A cysteine, the only one in the target, sat in a loop within the binding site, with helices and a short strand nearby. The target was a response regulator receiver domain from Terriglobia, and the binder was an antibody Fv. All structures and outcomes here were computed predictions, untested by experiment.

Target sequence: MAKLLLAEDDEFSRDMLVRRLERSGYETLAAPDGREAWRLARLHRPDLILMDLDMPVMDGRTAIRKLKSDPLTSPIPIIVLTAHTSVEDVAGAVGAGCQAYEAKPIVFRRLLERIEGLLQAVRPE

Starting antibody: VH: QVQLVQSGAEVKKPGSSVKVSCKASGYTFRYHHMHWVRQAPGQGLEWMGVILPFINIGDYNQRFKGRVTITADESTSTAYMELSSLRSEDTAVYYCARTGIRIVAMNYWGQGTLVTVSS VL: DIVMTQTPLSLSVTPGQPASISCRSSRSLDEDDVPDFLHWYLQKPGQSPQLLIYKVSNLYIGVPDRFSGSGSGTDFTLKISRVEAEDVGVYYCSQYLPSSYTFGQGTKLEIK

Predicted structure:
């Protein structure tokens, strides 16, 4: 069963999304900020990370760069979740190394399709 | 087998534009970053920018700000690099290169496209 | 901007002898630590570049084990334990930090 890491600072959104992901068959870890997301990713080596860009302590773009520069976590695909949809924000996330970008509010069926698509794309590597 | 096939050589005049294509096959095009790198005659490699085809929004080397546009078409699995306001200094071989998801390095390269800018 | 400085820029090696190429980054270690984005590429005569070593020391698939990479901080090294004729070409180090790729000037390896 694939293991996901969700980094999201809003407790209600985080709890709701964790429950929906677990009902869909994923083991899900949660982090309230980018620093904790990096720590948990190093420790637990999830198969995929869902990363909110706007978090306290360490913002999501910085977290993506740290994850992608760390040999333990760099192989892990990252889907960005955010309400910030400007071209500059999206380009910054691409430049930092993300594999997908989803605007909030989350369309859950579409998010599941992206998770599965990325997990399948990583397997041949 | 992963393959990147680029469009053919071009001869251009100063002030014009060029658009180089890179057709990808053998992997999941939409989720792998595609980079563009150029090499002037007798010179080293220079990174131009990157695109994630899924999002189709590029991030660029500031040296080319305003002159380069990188795009992708998922329906044809083809990436494009367009360079405008060409100068003689833009004469180079232009490469597309894909990074892996797990191997975050340019592990597959196109054959290169020579663009010659002369009056 | 990050500058990657390679030494030497040219190297002539007798077959069977070792070779060593250095790459130095102008970037300090303070915010991004070890640049795990440091990669080595080989461009053989008339060919596109090919990945040789990724993330400092990992050999890419199909690369002979006579190649090795090491280093940390700002100083990195590629070594070939016994140079062969097929190793001829230009070697580039590269670094992707903090959001752009930068290549060294290249080191031309020749057989003599």
């Amino acid at each position: 069963m694939a293991k996901l890491l969700l980094a999201e600072d809003d407790e209600f959104s985080r709890d709701m999304l964790v429950r929906r992901l677990e009902r869909s068959g994923y083991e899900t870890l949660a982090a309230p900020d980018g620093r904790e997301a990096w720590r948990l990713a190093r420790l637990h080596r999830p198969d995929l990370i869902l990363m909110d860009l706007d978090m306290p302590v360490m913002d999501g773009r910085t977290a993506i760069r740290k994850l992608k520069s760390d040999p333990l976590t760099s192989p892990i695909p990252i889907i960005v979740l955010t309400a910030h949809t400007s071209v500059e924000d999206v380009a910054g996330a691409v430049g930092a190394g993300c594999q997908a970008y989803e605007a909030k509010p989350i369309v859950f069926r579409r998010l599941l399709e992206r998770i599965e698509g990325l997990l399948q794309a990583v397997r041949p590597e | 087998q992963v393959q990147l096939v680029q469009s053919g050589a071009e001869v251009k005049k100063p002030g014009s534009s060029v658009k180089v294509s890179c057709k990808a096959s053998g992997y999941t095009f939409r989720y792998h970053h595609m980079h563009w790198v150029r090499q002037a005659p007798g010179q080293g490699l220079e990174w131009m920018g990157v695109i994630l085809p899924f999002i189709n929004i590029g991030d660029y080397n500031q040296r080319f700000k305003g002159r380069v546009t990188i795009t992708a078409d998922e329906s044809t699995s083809t990436a494009y690099m367009e360079l405008s306001s060409l100068r003689s200094e833009d004469t180079a071989v232009y490469y597309c290169a894909r990074t892996g998801i797990r191997i975050v390095a340019m592990n597959y390269w196109g054959q290169g496209t020579l663009v010659t800018v002369s009056s | 901007d990050i500058v990657m400085t390679q030494t030497p820029l040219s190297l002539s090696v007798t077959p069977g002898q070792p070779a060593s190429i250095s790459c130095r980054s102008s970037r300090s270690l303070d915010e991004d630590d070890v640049p795990d984005f440091l990669h080595w590429y080989l461009q053989k005569p008339g060919q596109s570049p090919q990945l040789l070593i990724y993330k400092v020391s990992n050999l890419y698939i199909g690369v002979p084990d006579r190649f090795s990479g090491s280093g940390s901080g700002t100083d990195f090294t590629l070594k070939i334990s016994r140079v062969e004729a097929e190793d001829v070409g230009v070697y580039y180090c590269s670094q992707y930090l903090p959001s752009s790729y930068t290549f060294g000037q290249g080191t031309k390896l020749e057989i003599k």

Numbering runs sequentially along each chain, rather than following an antibody scheme. Each candidate was built on, and compared with, the best design so far, called the working design.

## Candidate 1

The first candidate had alanine in place of heavy-chain Leu52 and leucine in place of heavy-chain Phe54. Predicted binding was much weaker. Leu52 had rested against target Val94, Cys98 and Gln99, whereas alanine reached only Val94. Position 54 kept its partners, so the shortened side chain at 52 was the likelier cause.

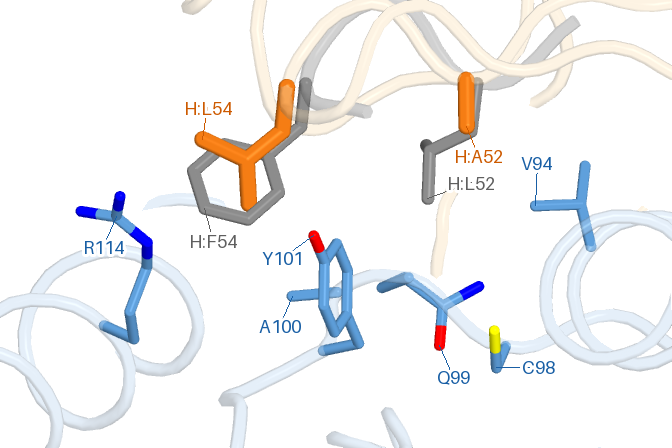
Heavy-chain Ala52 and Leu54 near target Val94, Gln99 and Arg114, with old side chains gray, new ones orange and target residues blue. These views use one predicted model apiece and draw its polar contacts as dashes; a bond that most other predictions lack is treated as absent in the text.

## Candidate 2

Valine in place of heavy-chain His33, with tyrosine in place of heavy-chain Ile101, gave a far poorer predicted binder. No reliable pose emerged. His33 had hydrogen-bonded to the backbone of target Cys98, which a valine side chain cannot do. Ile101 had nestled among target Pro77, Gln99, Ala121 and Val122, where tyrosine may have been too bulky.

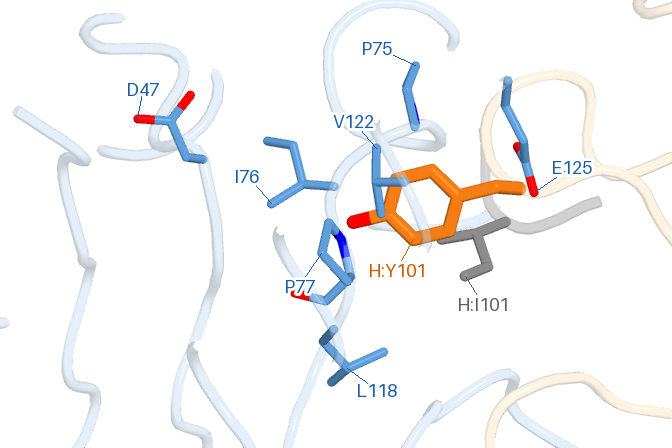
Heavy-chain Tyr101, laid onto the earlier pose, near target Pro77, Leu118 and Val122.

## Candidate 3

Next came threonine in place of heavy-chain Ile101 and phenylalanine in place of heavy-chain Ile103. These were predicted to impair binding severely. The complex could not be modelled with confidence. Ile103 had only grazed the target, so the more plausible cost was putting a smaller, polar residue into the largely nonpolar patch around position 101.

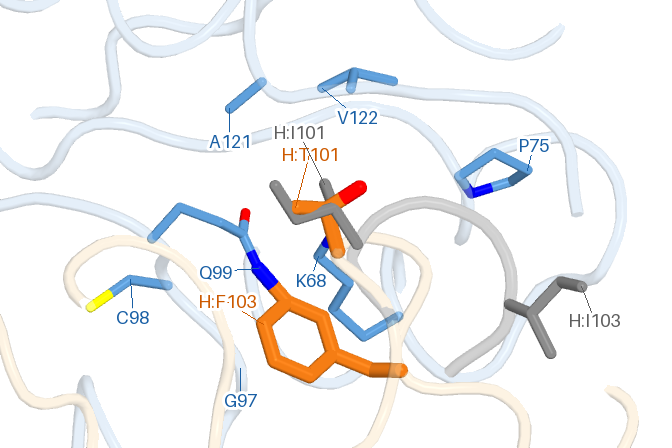
Heavy-chain Thr101 and Phe103 with target Pro75, Gln99, Ala121 and Val122.

## Candidate 4

This candidate put proline in place of heavy-chain Leu52, glutamate in place of light-chain Asp36 and tryptophan in place of light-chain Tyr96. Predicted binding weakened sharply. Like alanine, proline touched only target Val94, and neighbouring heavy-chain residues lost contacts too. Tryptophan gave up the tyrosine's hydrogen bond to the backbone of target Gly95, while glutamate merely brushed target Pro71.

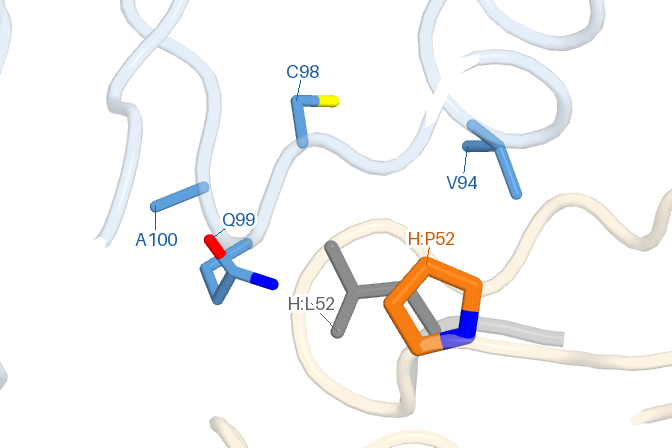
Heavy-chain Pro52 beside target Val94, Cys98, Gln99 and Ala100.

## Candidate 5

With glycine in place of heavy-chain Tyr31 and leucine in place of heavy-chain Val50, predicted binding was far weaker. The antibody's placement became uncertain. The tyrosine ring had covered target Ala100, Gly117 and Leu118, and glycine had no side chain to offer. Val50 had made no lasting target contact, although enlarging it could have disturbed the antibody itself.

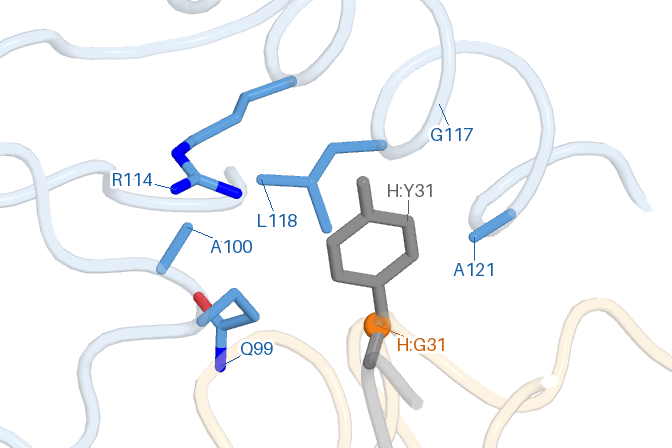
Heavy-chain Gly31 opposite target Ala100, Gly117 and Leu118.

## Candidate 6

Phenylalanine in place of heavy-chain Ile51, together with glutamate in place of light-chain Asp32, made a much poorer predicted binder. No dependable pose was found. The original residues had only skimmed target Val94 and Lys66, respectively, so their contacts did not explain the result.

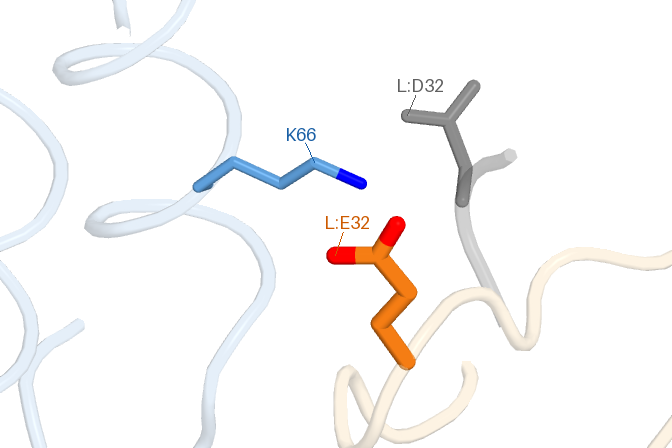
Light-chain Glu32, laid onto the earlier pose, near target Lys66.

## Candidate 7

Here valine stood in place of heavy-chain Ile57, valine in place of light-chain Asp36 and phenylalanine in place of light-chain Tyr96. Predicted binding was weaker. Val57 still lay against target Val90 and Ala91, and position 36 stayed out of steady contact. Phe96 lacked the hydroxyl that had bonded to target Gly95, but that loss could not be separated from the other replacements.

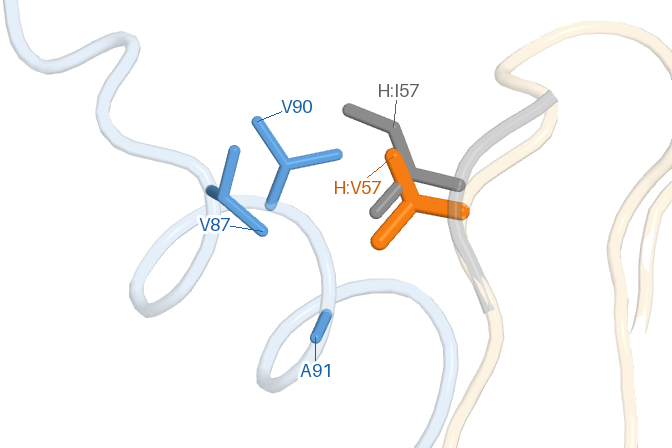
Heavy-chain Val57 near target Val87, Val90 and Ala91.

## Candidate 8

Lysine in place of heavy-chain Arg102 and leucine in place of light-chain Phe37 were predicted to improve binding, and both entered the working design. Lysine kept a long, positive side chain against target Pro75, Val122 and the acidic Glu125. Leucine met target Lys68 and Ser69, as phenylalanine had. With the partners unchanged, the source of the gain was unclear.

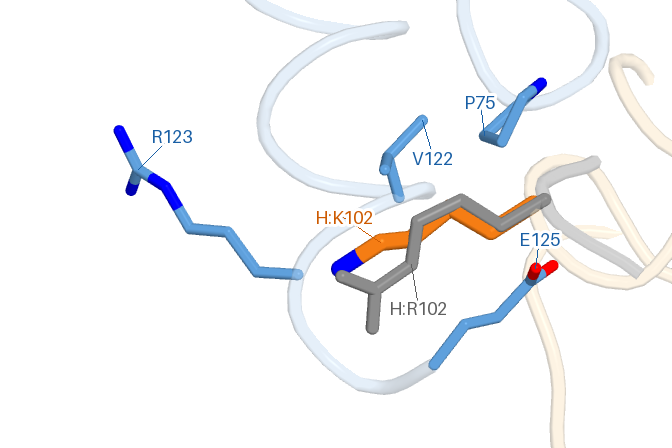
Heavy-chain Lys102 with target Pro75, Val122 and Glu125.

## Candidate 9

Glutamine in place of heavy-chain Phe54, with tryptophan in place of light-chain Tyr101, gave stronger predicted binding. Both were carried forward. Phenylalanine had leaned on target Ala100, Tyr101 and Arg114. Glutamine stayed against Ala100 and added a hydrogen bond to the backbone of target Tyr101. An amide suits exposed strand backbone, and this probably helped, since light-chain position 101 had no steady contact before or after.

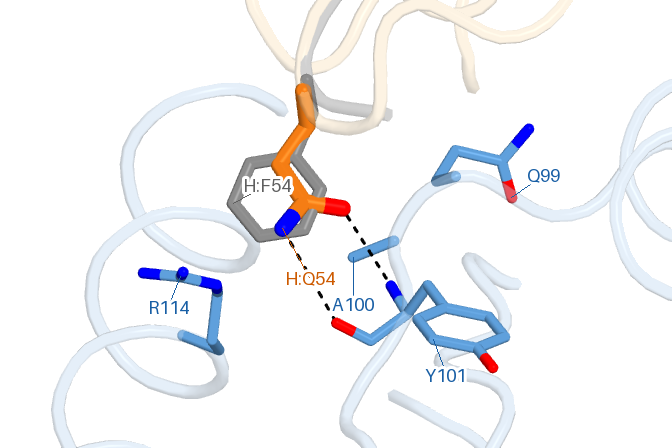
Heavy-chain Gln54 beside target Ala100, Tyr101 and Arg114.

## Candidate 10

Aspartate in place of light-chain Val34 and leucine in place of light-chain Pro98 left predicted binding about the same, and neither was kept. Position 34 let go of target Lys66 and Ser69, and position 98 retained only a glancing contact with target Arg65. New interactions, including a salt bridge from light-chain Asp33 to target Lys66, may have offset those losses.

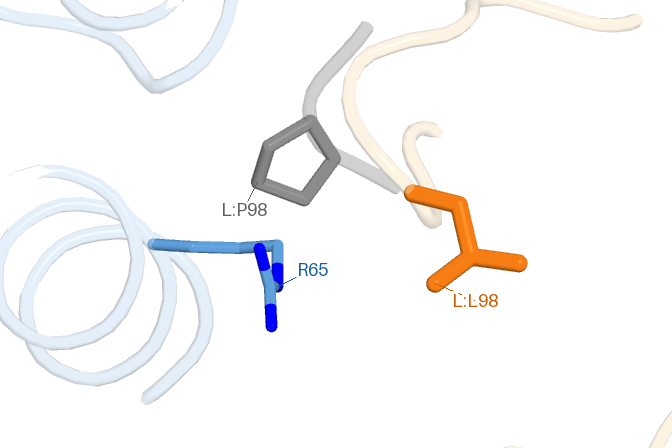
Light-chain Leu98 near target Arg65, with the old binder laid onto the new pose.

## Candidate 11

This candidate carried alanine in place of heavy-chain Gly58, serine in place of light-chain Asp36 and phenylalanine in place of light-chain Tyr96. It was a better predicted binder and became the working design. All three new residues touched the target only lightly. Heavy-chain Leu52 gained target Ala100, while heavy-chain Ile55 lost target Val90 and Val94. These shifts offered no clear explanation, but the tyrosine's hydrogen bond, also missing in candidate 7, was evidently dispensable here.

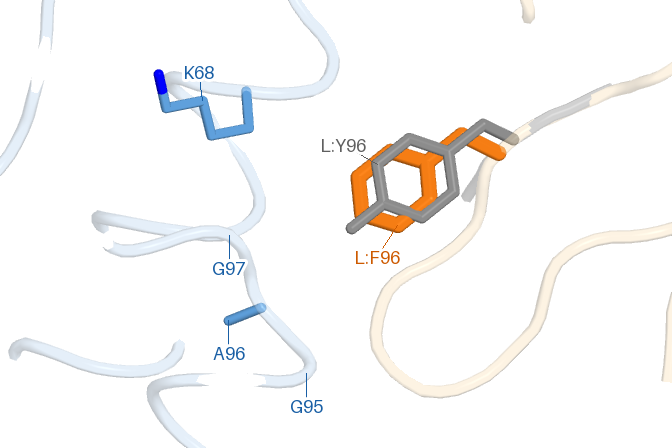
Light-chain Phe96 near target Lys68, Gly95 and Ala96.

## Candidate 12

The heavy chain received lysine in place of Arg30, isoleucine in place of Leu52 and phenylalanine in place of Ile57. Predicted binding became much weaker. No convincing arrangement of the complex emerged. Lysine preserved a positive charge where arginine had sat near target Arg114. Altered branching at 52, or a ring crowding target Val90 and Ala91, may have spoiled the fit.

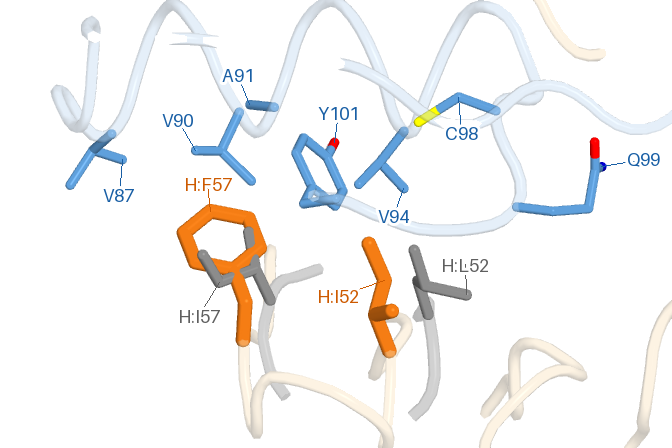
Heavy-chain Ile52 and Phe57 with target Val90, Ala91, Val94 and Gln99.

## Candidate 13

Glutamine in place of heavy-chain Asp59, with glycine in place of heavy-chain Lys102, was predicted to impair binding greatly. Gln59 kept target Ala91 and Gly95. Glycine made a backbone hydrogen bond to target Ser74 but abandoned Pro75, Val122 and Glu125, and heavy-chain Val104 lost its hold on target Ser74. Removing the long side chain seemed the main cost.

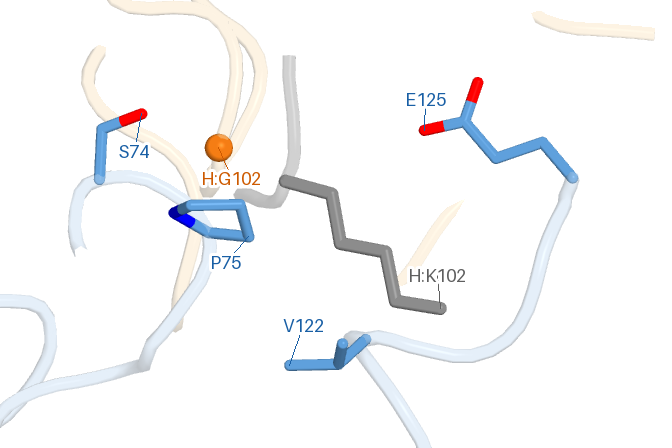
Heavy-chain Gly102 near target Ser74, Pro75, Val122 and Glu125.

## Candidate 14

Lysine in place of heavy-chain Leu52 and valine in place of heavy-chain Ile57 produced a far poorer predicted binder. The pose was unresolved. Val57 had preserved its contacts in candidate 7, so suspicion fell on lysine, which brought a charge to the nonpolar surface around target Val94 and Ala100.

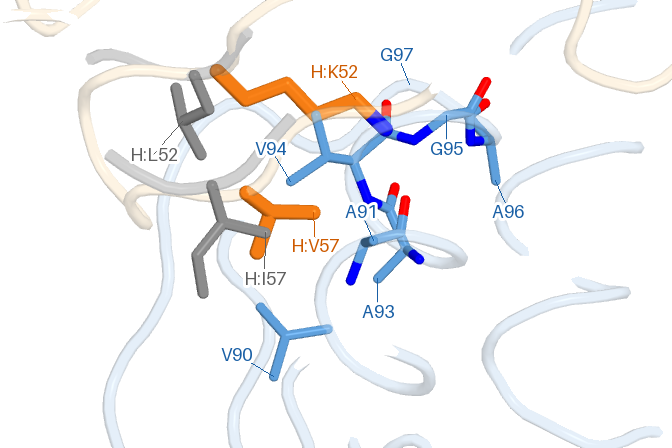
Heavy-chain Lys52 and Val57, laid onto the earlier pose, near target Val90, Ala91 and Val94.

## Candidate 15

In the heavy chain, alanine went in place of His33, phenylalanine in place of Gln54 and arginine in place of Lys102. Predicted binding fell steeply. Alanine lost the histidine's contacts with target Val94 and Gly97 and its hydrogen bond to Cys98. Phenylalanine gave up the bond to target Tyr101, and arginine held only target Pro75. The latter two replacements restored starting residues and may have added to the loss.

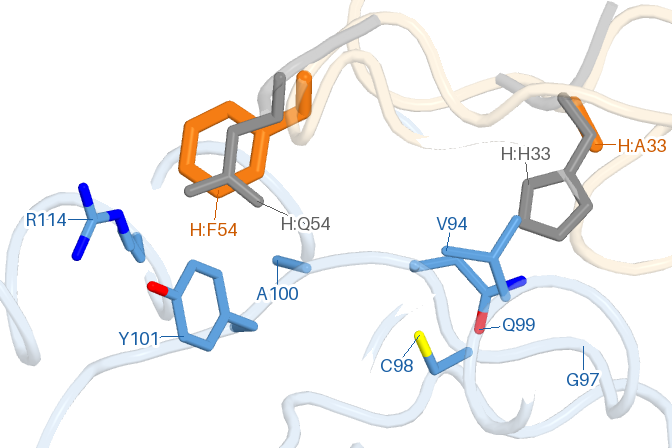
Heavy-chain Ala33 and Phe54 with target Val94, Cys98, Tyr101 and Arg114.

## Candidate 16

With threonine in place of heavy-chain Ile51 and serine in place of heavy-chain Ile101, predicted binding was far weaker. Position 51 still just grazed target Val94. Serine kept target Gln99 but lost Pro77, Ala121 and Val122, suggesting that it left their nonpolar patch uncovered.

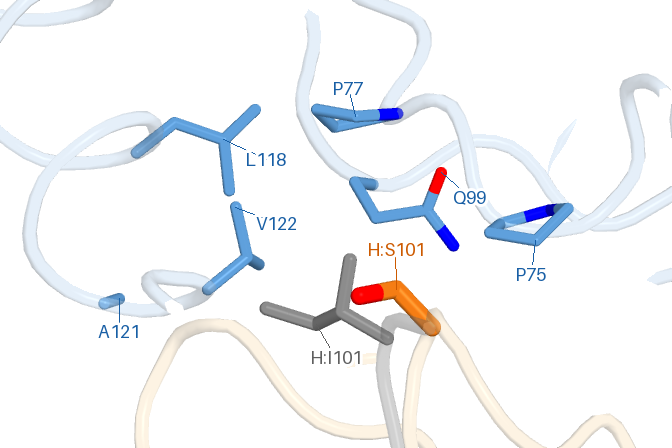
Heavy-chain Ser101 near target Pro77, Gln99, Ala121 and Val122.

## What the predictions favored

Candidate 11 was the best overall, with a confidently modelled interface and much stronger predicted binding than the start. It carried heavy-chain Gln54, Ala58 and Lys102, and light-chain Ser36, Leu37, Phe96 and Trp101.

Final antibody: VH: QVQLVQSGAEVKKPGSSVKVSCKASGYTFRYHHMHWVRQAPGQGLEWMGVILPQINIADYNQRFKGRVTITADESTSTAYMELSSLRSEDTAVYYCARTGIKIVAMNYWGQGTLVTVSS VL: DIVMTQTPLSLSVTPGQPASISCRSSRSLDEDDVPSLLHWYLQKPGQSPQLLIYKVSNLYIGVPDRFSGSGSGTDFTLKISRVEAEDVGVYYCSQFLPSSWTFGQGTKLEIK

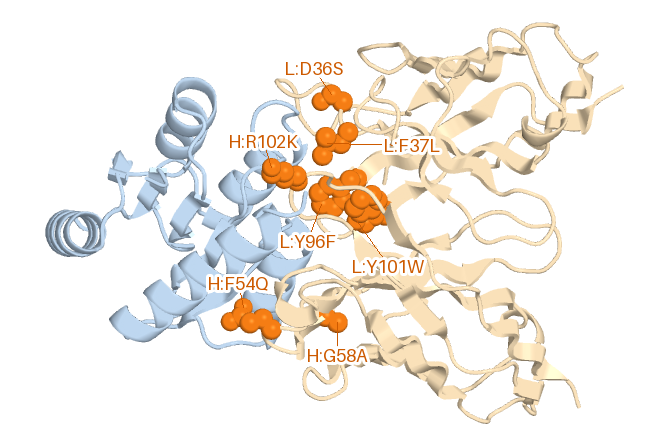
The final complex, with the target pale blue, the binder pale orange and side chains differing from the start as orange spheres.

Replacements always came in groups, so each position's preference remained an inference. The heavy chain carried most of the interface. The predictions favored aliphatic side chains of the right shape: heavy-chain Leu52 against target Val94, Ile57 against target Val90 and Ala91, and Ile101 among target Pro77, Ala121 and Val122. They also favored the ring of heavy-chain Tyr31 over target Gly117 and Leu118.

Polar side chains suited exposed backbone, with heavy-chain His33 bonding to target Cys98 and heavy-chain Gln54 to target Tyr101. Heavy-chain position 102 appeared to need a long side chain, such as lysine, reaching target Pro75, Val122 and Glu125. The light-chain contacts were more forgiving. The predictions argued against shrinking heavy-chain positions 31, 33, 52, 101 or 102, and against putting charge or extra bulk on the target's nonpolar patches.